The target is the large ribosomal subunit protein uL13 from a Candidatus Bathyarchaeota archaeon.

Target sequence: MSIDTVFIDATNHKVGRLATRVAKMLLENKSVIIVNAEKAVFVGEPKRIIEKWRSWMELRTLTNPRRGPFHNVRPDLFLKRRIRGMLPSYWKRKRSRILFRRLKVYIGVPDEFKNVQKITIRDAIIDPQSGKYKFIYLEALCRLLGWTPKGKSQ

Starting binder sequence: DELEEFLEEFYDYFDDRFIVSFMELIEEDEEGEEGDGEGDERRVREAHREFMREMREEFRERLRERQ

All structures and binding effects here are computed predictions, and none has been measured.

## Mutant 1: E30F

As a variant of the starting design, our first template, E30F is predicted to be a much weaker binder. The binder's Glu30, in its first helix, lies against target Val43. Phenylalanine sounds like a good partner for valine, but the mutant has no reliable bound structure, so perhaps the ring is too bulky here.

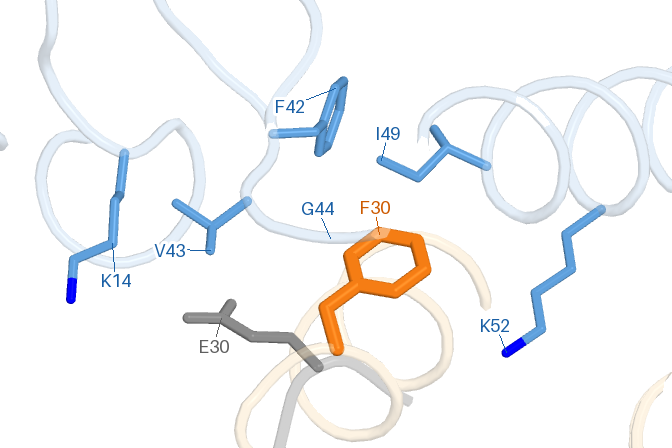
E30F near target Phe42 and Val43, with the old side chain gray, the new one orange and target residues blue. Only one of the repeated predictions is pictured each time, with dashes for its possible hydrogen bonds; only those that persist from model to model count as bonds in the text.

## Mutant 2: F18Y, F51Q, R62Q

Introducing F18Y, F51Q and R62Q is expected to lower binding sharply. The binder's Phe18 nestles against target Trp56, Met57 and Arg60, while Phe51 and Arg62, in its second helix, only graze the target. An added hydroxyl may fit poorly at position 18, but without a trustworthy complex the three changes cannot be separated.

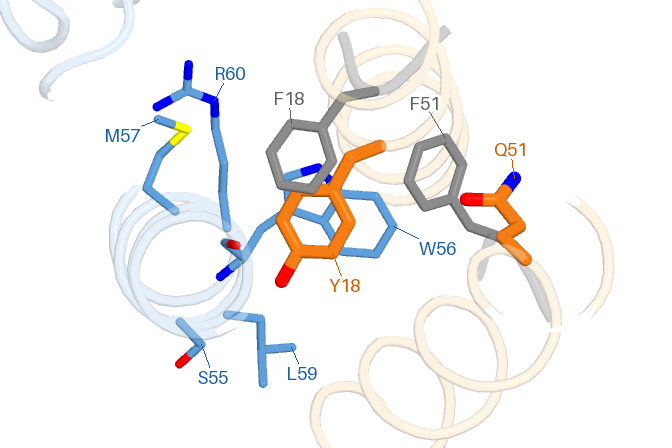
F18Y and F51Q, overlaid on the template's pose, near target Trp56, Met57 and Arg60.

## Mutant 3: E24W

Relative to the template, E24W makes the predicted interaction far weaker. The binder's Glu24 forms a salt bridge with target Arg82. Tryptophan rests against Arg82 and neighboring Met86 instead, and some packing appears elsewhere, but this apparently cannot replace the charge pair.

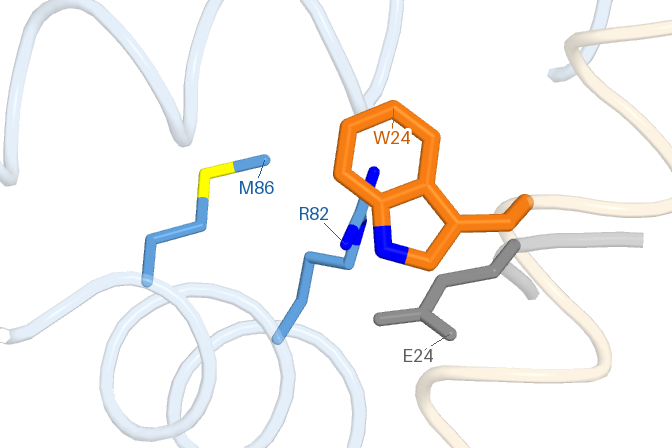
E24W beside target Arg82 and Met86.

## Mutant 4: I19K

For the I19K mutant, the modelled interface binds much worse. The binder's Ile19 sits among target Trp53, Phe70 and Phe78, and with lysine no convincing complex emerges. Burying a charge in this aromatic patch, close to the target's arginines, is probably costly.

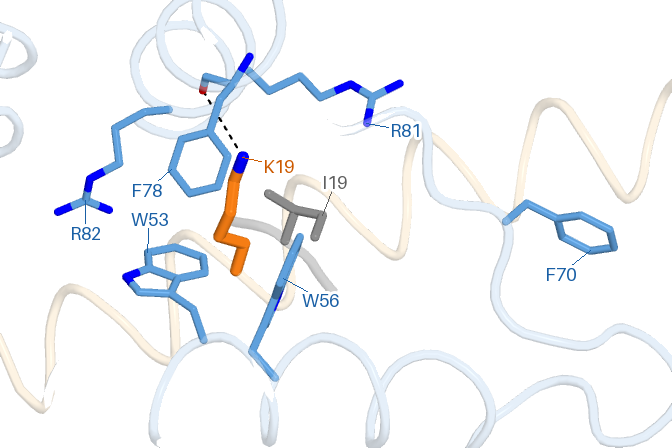
I19K among target Trp53, Phe70 and Phe78.

## Mutant 5: Y11I, I26N, E30D

With Y11I, I26N and E30D applied, predicted binding is greatly reduced. The binder's Ile11 keeps the tyrosine's contact with target Arg67 but loses Asn64. Asn26 only skims target Phe42 and Ile49, where isoleucine packs, and the shorter Asp30 hardly reaches target Val43. The salt bridge from binder Asp40 to target Lys52 also goes, so several losses may add up.

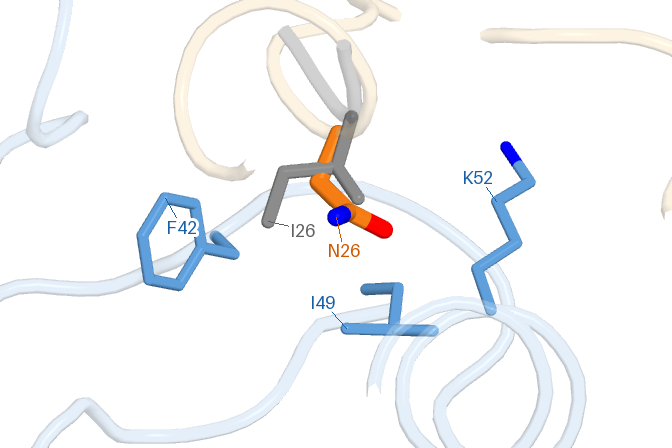
I26N near target Phe42, Ile49 and Lys52.

## Mutant 6: E4K, F22N, I26Y

Predicted engagement of the target by the E4K, F22N, I26Y mutant falls steeply. The binder's Glu4 has no lasting contact, but its Phe22 lies against target Lys52, Trp53 and Trp56. Asparagine gives up that nonpolar surface, and tyrosine may crowd the space Ile26 fills. Either could explain why no dependable complex forms.

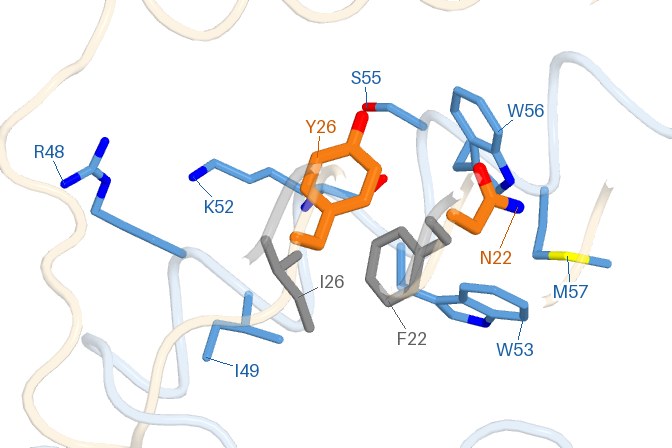
F22N and I26Y, overlaid on the template's pose, near target Ile49, Trp53 and Trp56.

## Mutant 7: D40Y, V44W, R62V

The mutant carrying D40Y, V44W and R62V is predicted to be a far weaker binder than the template. The binder's Asp40 pairs with target Arg48 and Lys52, and its Val44 fits against target Lys52, Ser55 and Trp56. Losing the acid and adding two large rings could both hurt, though the mutant's placement is too uncertain to tell.

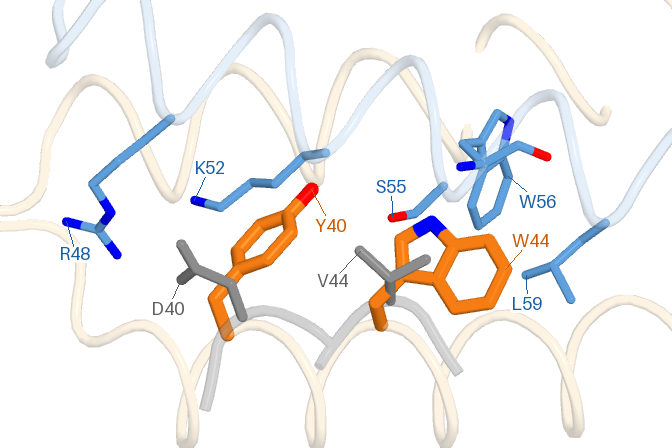
D40Y and V44W, overlaid on the template's pose, near target Arg48, Lys52 and Trp56.

## Mutant 8: Y11R

Introducing Y11R is expected to lower binding a great deal. The binder's Tyr11 leans on target Asn64 and Arg67, and the mutant finds no settled binding position. Losing the ring while bringing a positive charge toward Arg67 is a plausible cause in this setting.

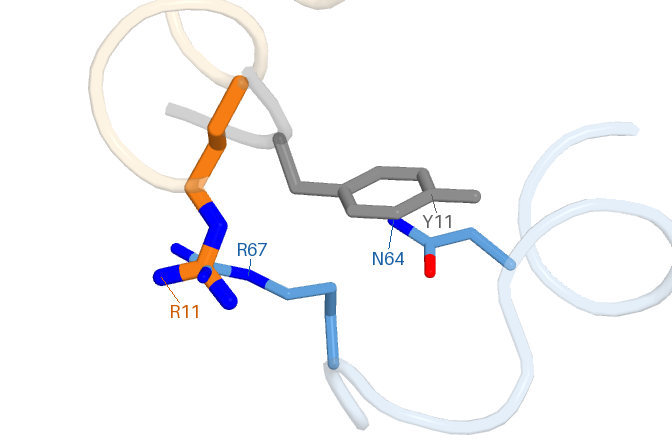
Y11R, overlaid on the template's pose, near target Asn64 and Arg67.

## Mutant 9: E30Q

Relative to the template, E30Q makes the predicted interaction neither stronger nor weaker. The binder's Gln30 meets target Val43 just as glutamate does, which suggests that size and shape matter more than charge here. The template keeps Glu30.

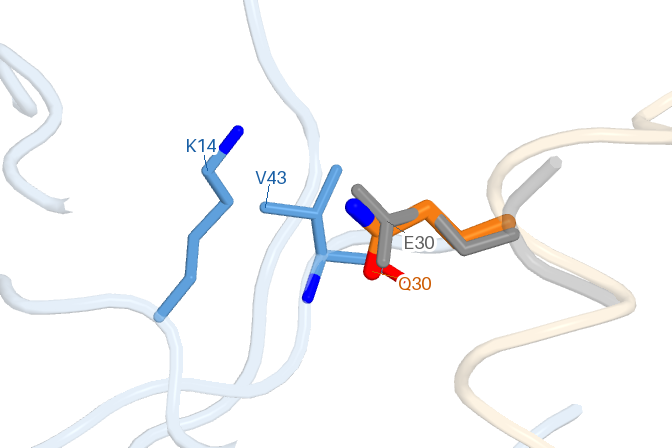
E30Q near target Lys14 and Val43.

## Mutant 10: D29E

For the D29E mutant, the modelled interface binds about the same. Either acid at binder position 29 forms a salt bridge with target Lys52, whose flexibility probably accommodates both lengths. New contacts elsewhere, including binder Glu8 with target Arg67, bring no clear benefit, and Asp29 stays.

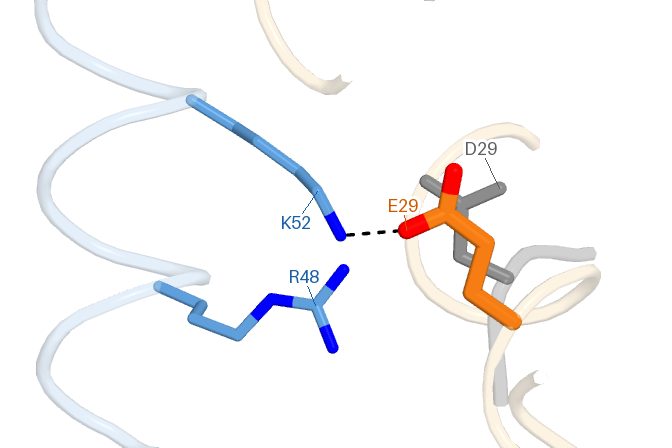
D29E near target Arg48 and Lys52.

## Mutant 11: F22E, E30Y, R62Q

With F22E, E30Y and R62Q applied, binding is predicted to be severely reduced. No credible complex results. Binder position 22 now offers a charge to target Trp53 and Trp56, and position 30 again carries a ring. Both echo earlier losses, but neither is isolated here.

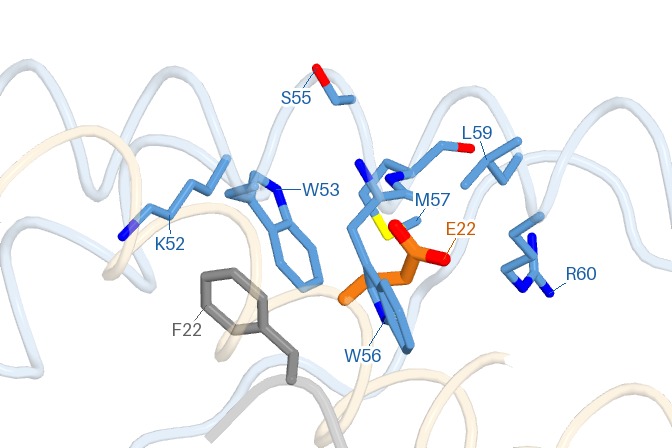
F22E, overlaid on the template's pose, near target Lys52, Trp53 and Trp56.

## Mutant 12: Y13I

Computed engagement by the Y13I mutant drops sharply. The binder's Tyr13 rests on target Trp91, and with isoleucine the binder cannot be placed reliably. A shorter, branched side chain presumably cannot reproduce the broad contact between aromatic rings.

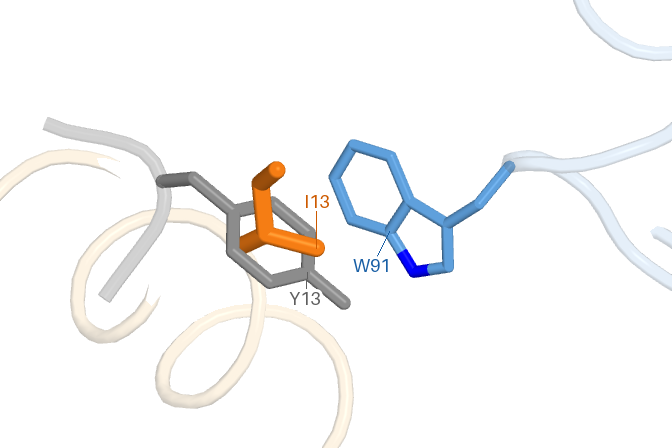
Y13I beside target Trp91.

## Mutant 13: H48F

As a variant of the template, H48F is predicted to be a stronger binder. His48, in the binder's second helix, touches target Trp56 and Leu59. Phenylalanine keeps both and reaches Thr63, while binder Phe18 picks up target Phe70. A larger, less polar ring probably suits this hydrophobic surface better. This mutant becomes the template.

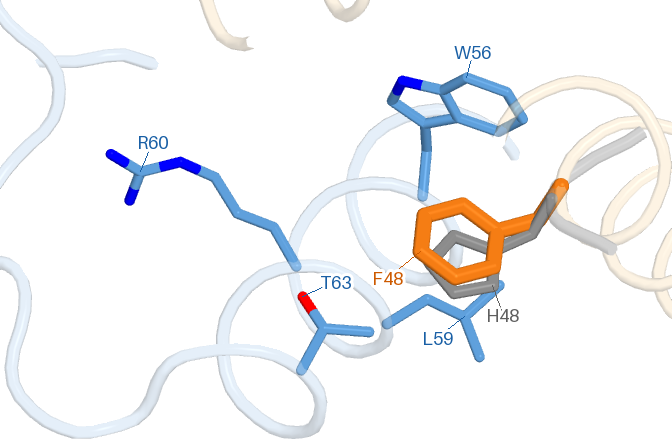
H48F against target Trp56, Leu59 and Thr63.

## Mutant 14: F18L, E24D, R62V

Introducing F18L, E24D and R62V is expected to lower binding substantially. The binder's Leu18 keeps the backbone hydrogen bond to target Trp56 but loses Met57 and Phe70. Binder Asp24 still pairs with target Arg82, and Val62 gains packing on target Trp91 and Lys92. That makes the missing ring at 18 the likeliest cause, though it is not tested alone.

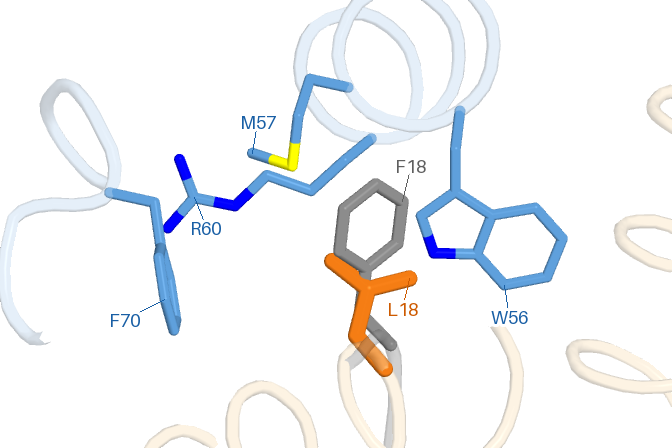
F18L near target Trp56, Met57, Arg60 and Phe70.

## Mutant 15: A47N, F48E, R62H

Relative to the template, A47N, F48E and R62H together make the predicted interaction much weaker. The binder's Ala47 and Phe48 both cover target Trp56, whereas Arg62 is peripheral. The mutant has no well-defined complex, plausibly because an amide and an acid make poor cover for a tryptophan.

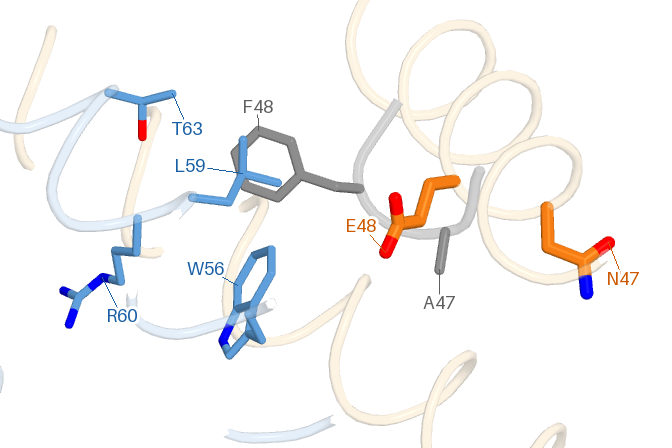
A47N and F48E, overlaid on the template's pose, near target Trp56 and Leu59.

## Mutant 16: Y11R

For Y11R on the Phe48 template, the modelled interface binds far worse. The binder's Tyr11 here contacts target Arg67, and replacing it again leaves the bound arrangement uncertain. Better packing at position 48 apparently does not offset this change.

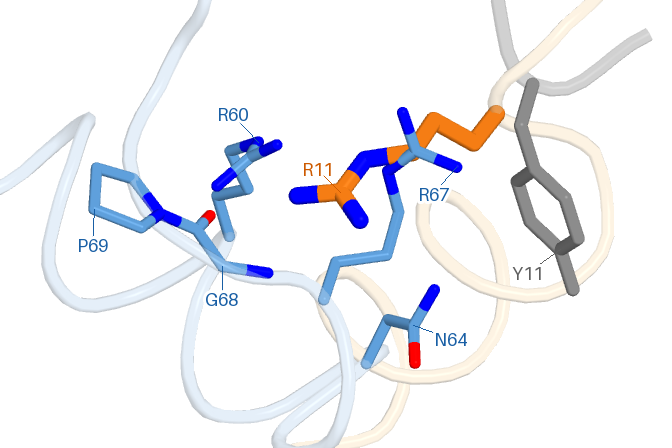
Y11R, overlaid on the template's pose, near target Asn64 and Arg67.

## Mutant 17: Y11R, F14Y, E31D

With Y11R, F14Y and E31D applied, predicted binding is enhanced. The binder's Arg11 lies against target Arg67 despite their like charges. Binder Phe14 has no consistent contact, but Tyr14 hydrogen bonds to target Asn64 and packs against Arg67. Binder Asp31 gives up the glutamate's salt bridge with target Arg17.

Since Y11R alone is so damaging in the predictions, its effect evidently depends on its companions. Tyr14 may take over the old role of Tyr11, but no mutant isolates it. All three changes go into the template.

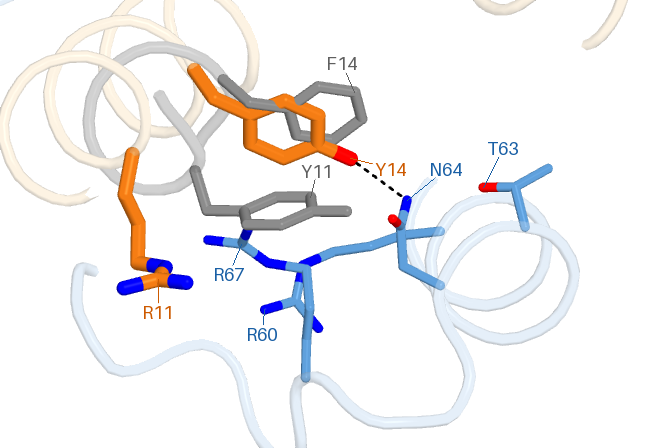
Y11R and F14Y near target Asn64 and Arg67.

## Mutant 18: D16E, I19L, R43Q

Predicted engagement by the D16E, I19L, R43Q mutant weakens greatly. The binder's Asp16 forms salt bridges with target Arg81 and Arg84, and its Ile19 fits against target Phe70 and Phe78. Removing binder Arg43 should ease repulsion from target Arg48 and Lys52, yet no reliable complex appears. The two conservative swaps may disturb a close fit.

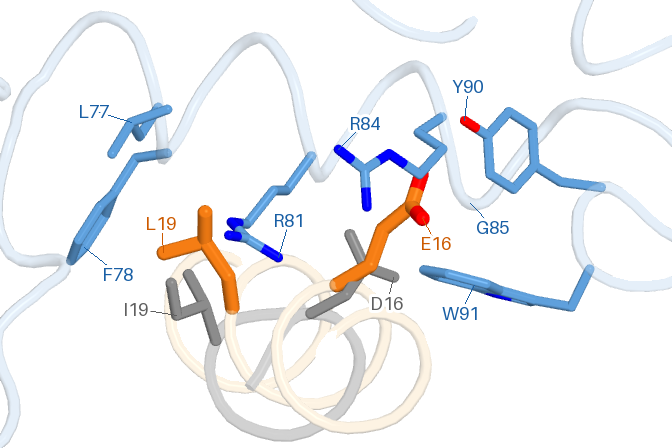
D16E and I19L, overlaid on the template's pose, near target Phe78, Arg81 and Arg84.

## Mutant 19: D16E, I19L, R66F

The mutant with D16E, I19L and R66F is predicted to be a much weaker binder than the template, again without a settled complex. The binder's Arg66 makes no regular target contact, so suspicion falls on the pair shared with the previous mutant. Acid length at 16, branching at 19, or both may matter.

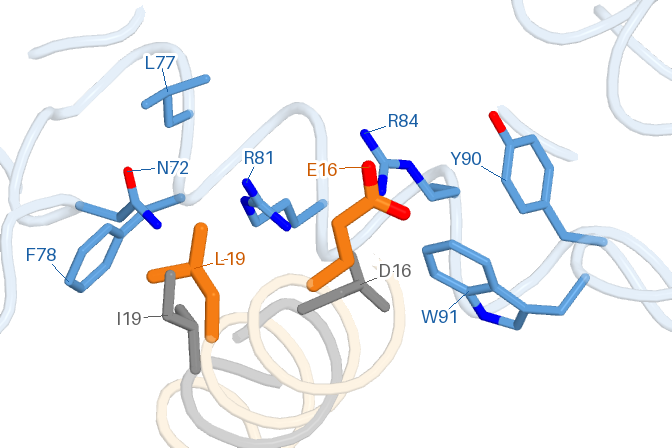
D16E and I19L, overlaid on the template's pose, near target Phe78, Arg81 and Trp91.

## What the target wants

The best design is mutant 17, which carries Y11R, F14Y, E31D and H48F. It is predicted to bind far better than the start, with a confidently modelled interface.

Final binder sequence: DELEEFLEEFRDYYDDRFIVSFMELIEEDEDGEEGDGEGDERRVREAFREFMREMREEFRERLRERQ

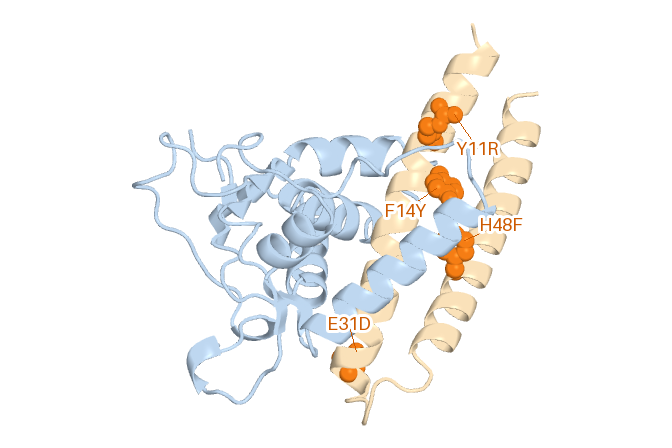
The final complex, with the target pale blue, the binder pale orange and side chains that differ from the start as orange spheres.

The predictions favor a hydrophobic center. The binder's Phe18, Phe22 and Phe48 surround target Trp56, with the smaller Val44 and Ala47 alongside. Binder Ile19, Met23 and Ile26 cover the surface formed by target Phe70, Phe78, Phe42 and Ile49, and binder Tyr13 supplies a ring for target Trp91.

Around that center, they favor acids facing the target's positive charges: Asp15 for Arg67, Asp16 for Arg81 and Arg84, Glu24 and Glu27 for Arg82, and Asp40 for Arg48 and Lys52. Binder position 29 accepts either acid, and position 30 accepts glutamate or glutamine. Tyrosine at 14 offers a hydrogen bond to target Asn64, though it is tested only as part of a group.

The predictions argue against polar or charged side chains in the center, large rings at binder positions 24 and 30, and arginine at 11 on its own. Even the mild-looking combination of D16E and I19L appears best avoided.